Shaping a minibinder for ribosome recycling factor

The target is bacterial ribosome recycling factor: MDNDIKQKLHEVKEWLQKEYSSIRTGQANPALLDSVKVESYGSFMSINQVGSIGVEDARTLRISVWDNSQIAALERAVRESDLGVSIVTDSSGLRVIFPELTSERRVQLLKLAKSKLEDARISVRAVRDEAMKAIDKSEKDGDIGEDEKFSQREGVQSAVDDANRSLEELFTGKEAELNK

The starting design is a 76-residue minibinder: SERAESEAEAKRLFDEAVELLEEMVAEGIASEENRRLLSALKRLGPEIQLRFLGAEGMRNFMREEVEALREARAAQ

Predicted complex (target, then binder):
């Protein structure tokens, strides 16, 4: 019983984490380059196959190539992608610069993040109500006494409080990310 | 099976709740809480609700929501 509710609450948290990972924030993230293919030696390669990707600052990725002759192909591949980035090339690679979010877009994404938090909170309430009903039924059926019912209901509420706190932390983290 | 019957009932109740909420919005009688619930249900969908609550949990939750919506609508 206790493990079942904690697993259901964990599923809600994982869902919100995944939803937030899909909200693009303008922050530099090497994963954003996963779709970019570089034409090299007659075949198409991922950026990781032609060099290393590092985060230089909040909006800048640094790509250092293994072979400097690949810089032009790398620049062309990034420029031809639909990422909406600026590129600065040097002798050992390039910088991929992500534009800042507009104030309007930032507000829109914050609203989206908040509404997904509300979706998760509705789901937590449903999980709580189902667990409380199961406990009440067990007491009515004679499977547990009044003291056990009270103790189990307090355990459910504690798990729910922890889950809601975790969801708020996810939102606060996304909010901070969107404000960078 | 009992699980399969609960799941089918849960999905029917999910669809009914969405229908009721959409009708109440169109009639101009949906509360702010009703609008938030409708948005949540449409974004999550029945499969995600089933994942979070299980078949019995989803059925029970959706049954209560449908009944509350019918009562609220009837009071108008």
């Amino acid at each position: 019983m206790d493990n079942d509710i904690k697993q259901k609450l964990h599923e809600v948290k994982e869902w919100l984490q995944k939803e937030y990972s899909s909200i693009r924030t303008g922050q530099a993230n090497p994963a954003l380059l996963d779709s970019v293919k570089v034409e090299s030696y007659g075949s198409f390669m991922s950026i990781n196959q032609v060099g290393s990707i590092g985060v230089e600052d909040a909006r800048t990725l640094r790509i250092s190539v293994w072979d400097n002759s690949q810089i032009a192909a790398l620049e062309r591949a990034v420029r031809e992608s639909d990422l909406g980035v600026s590129i600065v090339t040097d002798s050992s690679g390039l910088r991929v610069i992500f534009p800042e979010l507009t104030s309007e877009r930032r507000v829109q994404l914050l609203k989206l993040a908040k509404s997904k938090l509300e979706d998760a909170r509705i789901s937590v309430r449903a999980v709580r109500d189902e667990a409380m009903k199961a406990i009440d039924k067990s007491e009515k059926d004679g499977d547990i006494g009044e003291d056990e019912k009270f103790s189990q209901r307090e355990g459910v509420q504690s798990a729910v409080d922890d889950a809601n706190r975790s969801l708020e932390e996810l939102f606060t983290g996304k909010e901070a990310e969107l404000n960078k | 099976s009992e699980r399969a019957e609960s799941e089918a009932e849960a999905k029917r109740l999910f669809d009914e709740a969405v229908e009721l909420l959409e009708e109440m919005v169109a009639e101009g009688i949906a509360s702010e809480e009703n609008r938030r619930l409708l948005s949540a249900l449409k974004r999550l969908g029945p499969e995600i609700q089933l994942r979070f609550l299980g078949a019995e949990g989803m059925r029970n939750f959706m049954r209560e929501e449908v009944e509350a919506l019918r009562e609220a609508r009837a009071a108008q």

The site lies on the target's helices, along one stretch from Lys8 to Trp15 and another from Ser115 to Lys133. It mixes charged residues with nonpolar ones such as Val12, Trp15, Ile122, Ala126 and Val127. The binder meets it with its second, third and fourth helices. Every structure and binding effect described here comes from computation, not measurement.

Would Q49M leave binding unaffected? No, predicted binding improves by a large margin. Position 49 is on the binder's third helix, and both glutamine and methionine only graze the target's Ser123, so the contacts do not explain the gain. One possibility is that a flexible, nonpolar side chain is easier to tuck beside the interface than an amide that needs hydrogen-bond partners. Met49 is carried forward.

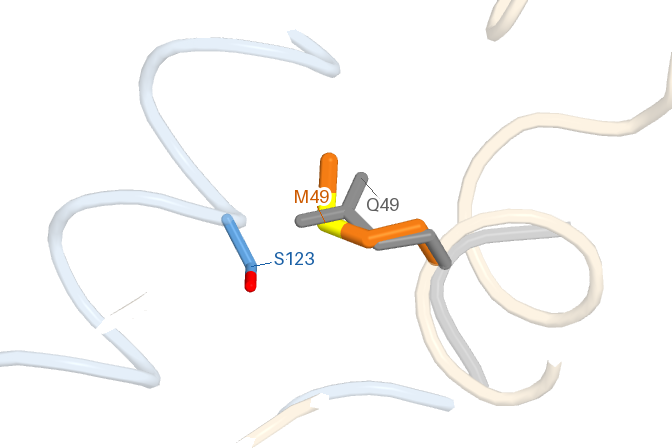
Q49M beside the target's Ser123, with the old side chain in gray, the new one in orange and target residues in blue. The close-ups each come from a single predicted structure, whose polar contacts are dashed; a bond that most other predictions lack is treated as absent in the text.

What is the binding outcome of R43H? Predicted binding is better than in the best design so far. On the binder's second helix, Arg43 rests against the target's Asp119 and forms a salt bridge with it. His43 stays against the same aspartate and makes a hydrogen bond instead. A compact ring has less freedom to lose on binding than a long arginine, which may make up for giving up the charge pair. His43 joins Met49 in the design.

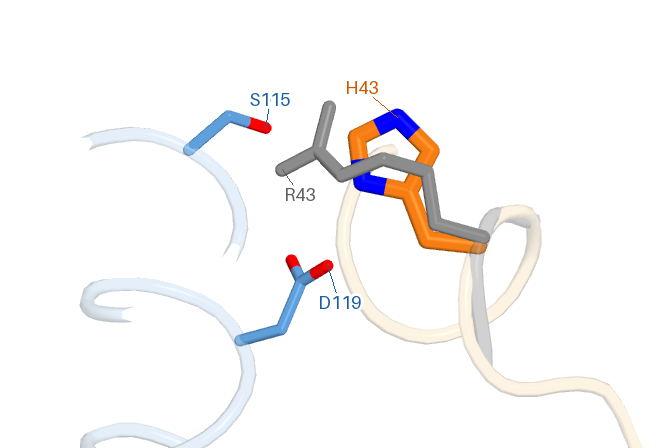
R43H with the target's Ser115 and Asp119.

Is S39G+F61K a good idea or a bad one for binding? A bad one by the prediction, which is far worse. The binder's Ser39, on the second helix, only brushes the target's Asp119, while Phe61, on the fourth, lies against the target's Ala126. The variant cannot be placed on the target with confidence. Glycine tends to loosen a helix, and lysine puts a charge where a ring covered a methyl group, so either could be responsible. Neither is kept.

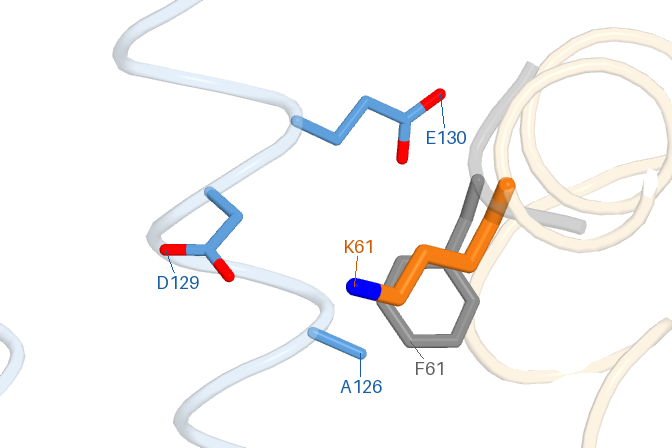
F61K with the target's Ala126, Asp129 and Glu130.

Which way does binding move with E33M+I48F? Sharply downward in the prediction, and the pair is dropped. The binder's Glu33, on the second helix, has a salt bridge to the target's Arg125, and Ile48, on the third, sits against the target's Trp15. No reliable binding arrangement emerges for the variant. Methionine cannot keep the charge pair, and phenylalanine may be too bulky beside the tryptophan, but this trial cannot separate the two effects.

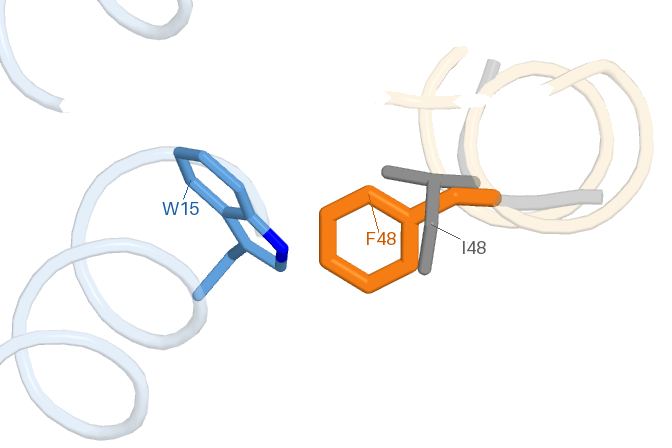
I48F near the target's Trp15, with the variant laid onto the earlier design's pose.

Does the L44E variant bind more strongly or more weakly than the best design so far? It is predicted to bind much more weakly. Leu44, on the binder's second helix, fits against the target's Trp15 and Asp119, and with glutamate there the complex becomes uncertain. The likely trouble is that the mutation removes nonpolar cover from the tryptophan and brings a negative charge close to the aspartate. Leu44 stays.

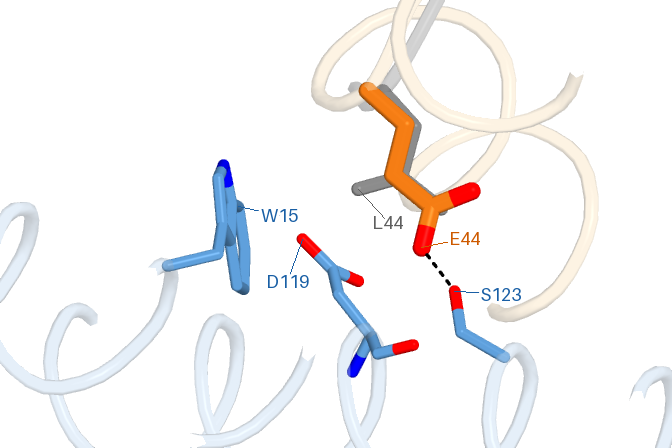
L44E among the target's Trp15, Asp119 and Ser123.

Would binding be the same with S39D+R51N? No, it is expected to fall a long way. The binder's Arg51, on the third helix, forms a salt bridge with the target's Glu11, which the shorter, neutral Asn51 hardly reaches. Asp39 skims the target's Asp119 as serine did, but now puts like charges near each other. A new salt bridge appears between the binder's Glu65 and the target's Arg125, without rescuing the result. Either mutation could contribute to the loss, and both are discarded.

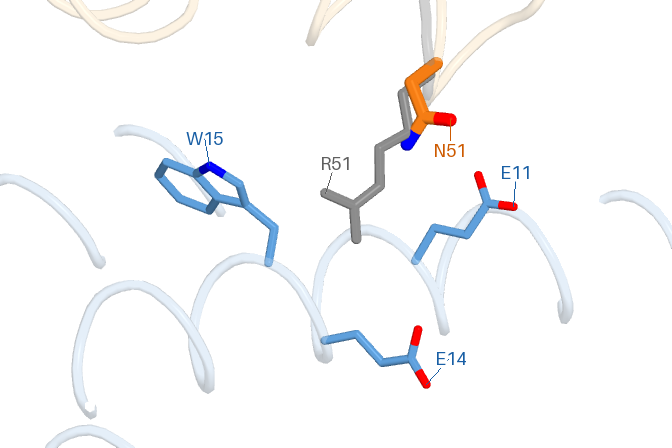
R51N with the target's Glu11, Glu14 and Trp15.

How does binding respond to F52I? Predicted binding is severely impaired. Phe52, on the binder's third helix, nestles among the target's Glu11, Val12, Trp15 and Ser123, so it spans both stretches of the site. With isoleucine, the binder finds no convincing position. Isoleucine is nonpolar too, but it is smaller and branches close to the backbone, and it probably cannot fill the space a flat ring occupies. Phe52 is retained.

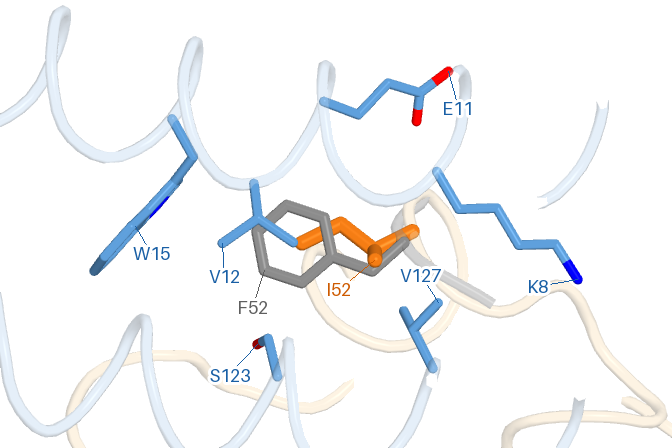
F52I among the target's Lys8, Glu11, Val12, Trp15, Ser123 and Val127.

Does L53Q+E64F help or hurt? It hurts predicted binding badly and is set aside. The binder's Leu53, on the third helix, covers the target's Ala126 and Val127 and makes a backbone hydrogen bond to the target's Lys8. Glu64, on the fourth helix, lies along the target's Lys133 and pairs with its charge. The variant's placement is too uncertain to read new contacts from. Glutamine brings a polar group to a greasy patch and phenylalanine gives up the salt bridge, so both are plausible causes.

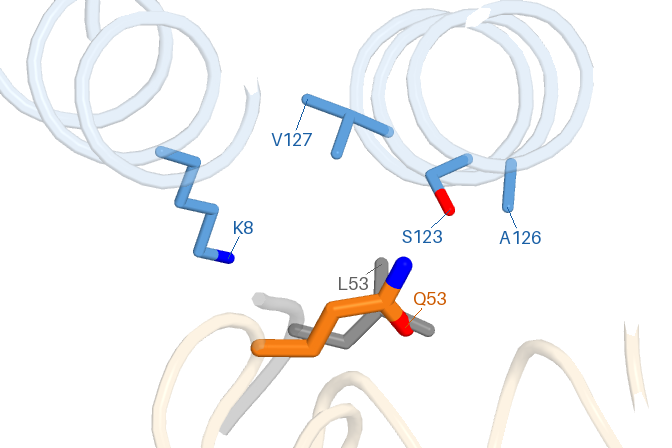
L53Q near the target's Lys8, Ser123, Ala126 and Val127, with the variant laid onto the earlier design's pose.

In which direction does A40W take binding? Steeply down, according to the prediction. Ala40, on the binder's second helix, sits snugly against the target's Asp119 and Ile122, and the tryptophan variant has no dependable fit. When an alanine already touches the target, there is often little room left. A large double ring would probably hold the helices apart, and the design keeps Ala40.

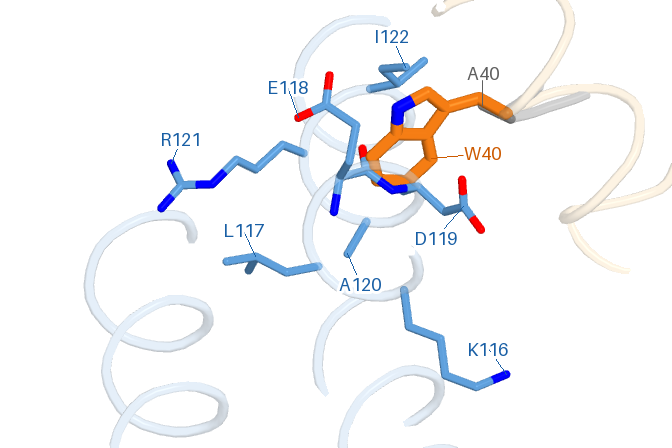
A40W beside the target's Lys116 through Ile122, with the variant laid onto the earlier design's pose.

Is the F52L variant a stronger or a weaker binder than the best design so far? A far weaker one is predicted. The binder's Phe52 again gives up its place among the target's Glu11, Val12, Trp15 and Ser123, and no trustworthy complex results. Leucine branches farther from the backbone than isoleucine, so branching alone seems unlikely to explain the losses. Both lack the size and flat face of the aromatic ring, which stays.

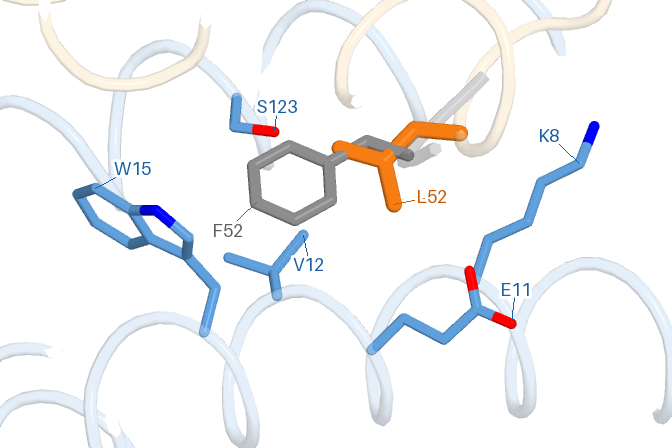
F52L among the target's Lys8, Glu11, Val12, Trp15 and Ser123.

Would F52L+G57E leave binding where it is? No, the computed drop is large, and the pair is rejected. Besides losing the ring at 52, the binder replaces Gly57, which is on the fourth helix and just grazes the target's Glu130. How this variant would sit is unresolved. A glutamate there might repel Glu130, but F52L already produces a large loss alone. All we learn about G57E is that it does not make up for it.

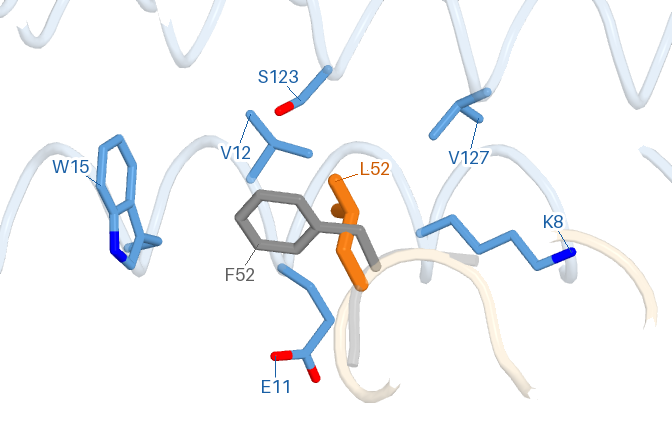
F52L near the target's Lys8, Glu11, Val12, Trp15, Ser123 and Val127, with the variant laid onto the earlier design's pose.

What happens to binding with R36K+L53W? It is predicted to be greatly weakened. The binder's Arg36, on the second helix, lightly touches the target's Glu118 and Ile122, while Leu53 lies over the target's Ala126 and Val127. The variant settles into no clear position. Lysine preserves the charge, whereas tryptophan adds a lot of bulk, so crowding at 53 is a reasonable suspect, though it is not tested alone. Neither mutation is adopted.

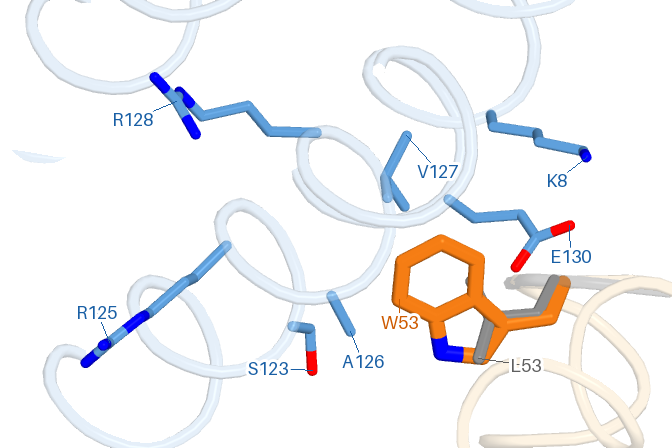
L53W near the target's Lys8, Ser123, Ala126, Val127 and Glu130, with the variant laid onto the earlier design's pose.

Is E5R+F61Y a good move or a bad one? A good one, with higher predicted affinity. Position 5, on the binder's first helix, has no lasting contact with the target as glutamate or arginine. Tyr61 rests on the target's Ala126 just as phenylalanine did. Tyrosine keeps the ring and adds a hydroxyl that may suit the polar surroundings, while Arg5 could act through the binder's overall charge or stability. The contacts do not account for the gain or show which mutation provides it. Both are carried forward.

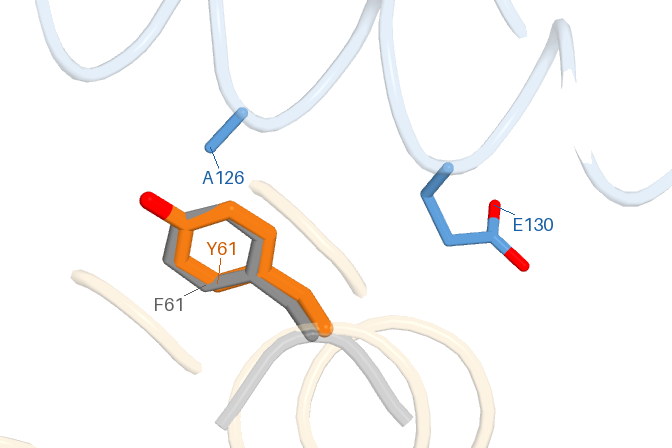
F61Y with the target's Ala126 and Glu130.

Does binding go up or down with R51H? Predicted binding goes far down from the best design so far. The binder's Arg51 has its salt bridge to the target's Glu11, and with histidine the docking becomes doubtful. Like the asparagine tried earlier, histidine is shorter than arginine and is usually uncharged, suggesting that this position needs reach and a positive charge. The same swap helps at position 43, so its value depends on the surroundings. Arg51 remains.

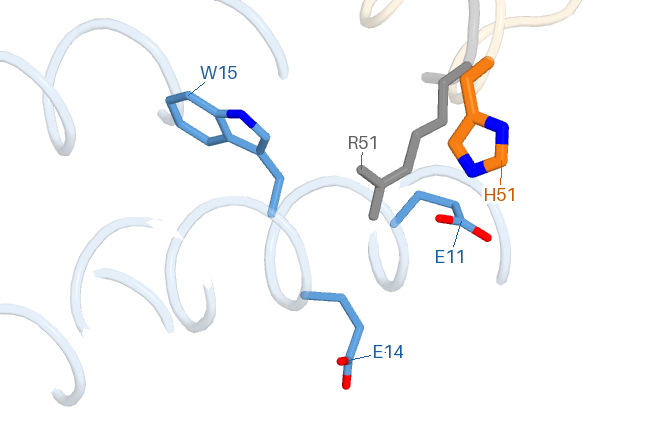
R51H near the target's Glu11, Glu14 and Trp15, with the variant laid onto the earlier design's pose.

Would the L44F variant hold the target more tightly or more loosely? Much more loosely, by the prediction. The binder's Leu44 lies against the target's Trp15 and Asp119, and the phenylalanine variant yields no credible arrangement. The ring is nonpolar, but may be too wide and rigid for the gap. Together with L44E, this suggests that both shape and nonpolar character matter here. Leucine is kept.

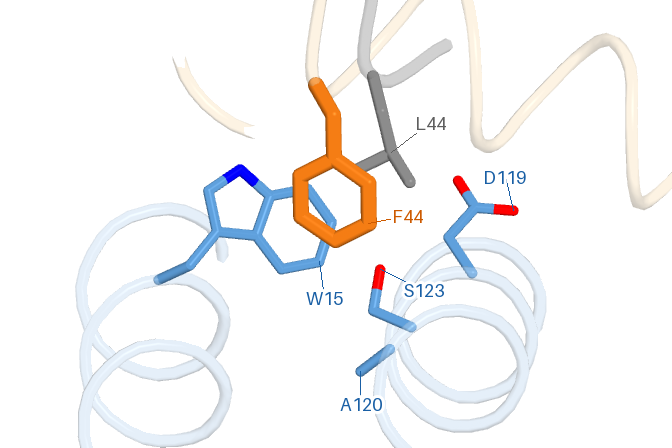
L44F among the target's Trp15, Asp119, Ala120 and Ser123.

Is binding indifferent to F52L now that the binder has Arg5 and Tyr61? No, predicted binding again falls heavily. Phenylalanine still sits among the target's Glu11, Val12, Trp15 and Ser123, and leucine again leaves the complex poorly defined. The gain made elsewhere apparently does not reduce the need for this ring, so Phe52 stays.

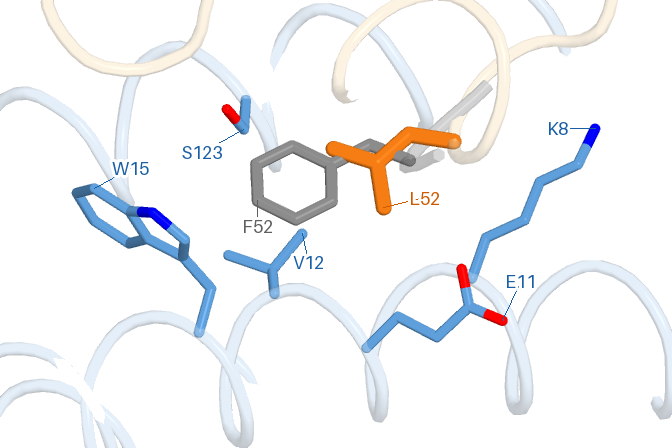
F52L with the target's Lys8, Glu11, Val12, Trp15 and Ser123.

The best design overall carries E5R+R43H+Q49M+F61Y. It is predicted to bind far better than the starting design, and its interface is modelled with confidence.

Its sequence is: SERARSEAEAKRLFDEAVELLEEMVAEGIASEENRRLLSALKHLGPEIMLRFLGAEGMRNYMREEVEALREARAAQ

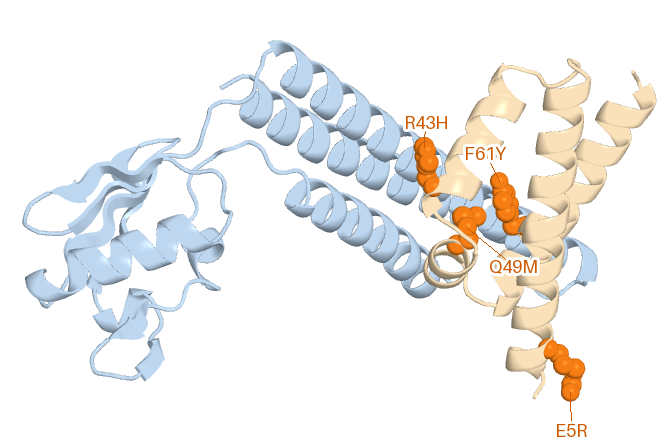
The whole final complex, with the target in pale blue, the binder in pale orange and the side chains that differ from the start as orange spheres.

Against this target, the predictions favor a closely fitted nonpolar center. The binder does best with an aromatic ring at 52 between the target's Val12, Trp15 and Ser123, leucine at 44 against Trp15, and a small residue at 40 against Asp119 and Ile122. Methionine is preferred to glutamine at 49. Ile48 on the target's Trp15, Leu53 on Ala126 and Val127, and a ring at 61 on Ala126 complete the patch, although these positions were only changed alongside others.

Around that center, the predictions favor a long, positive side chain at 51 for the target's Glu11 and a histidine at 43 to hydrogen-bond with Asp119. The final model also pairs the binder's Arg36 with the target's Glu118, and its Glu64 with the target's Lys133. The changes to avoid, on these predictions, are trading the ring at 52 for a smaller aliphatic side chain, adding bulk at 40 or 44, placing a negative charge at 44, and giving up the salt bridge at 51.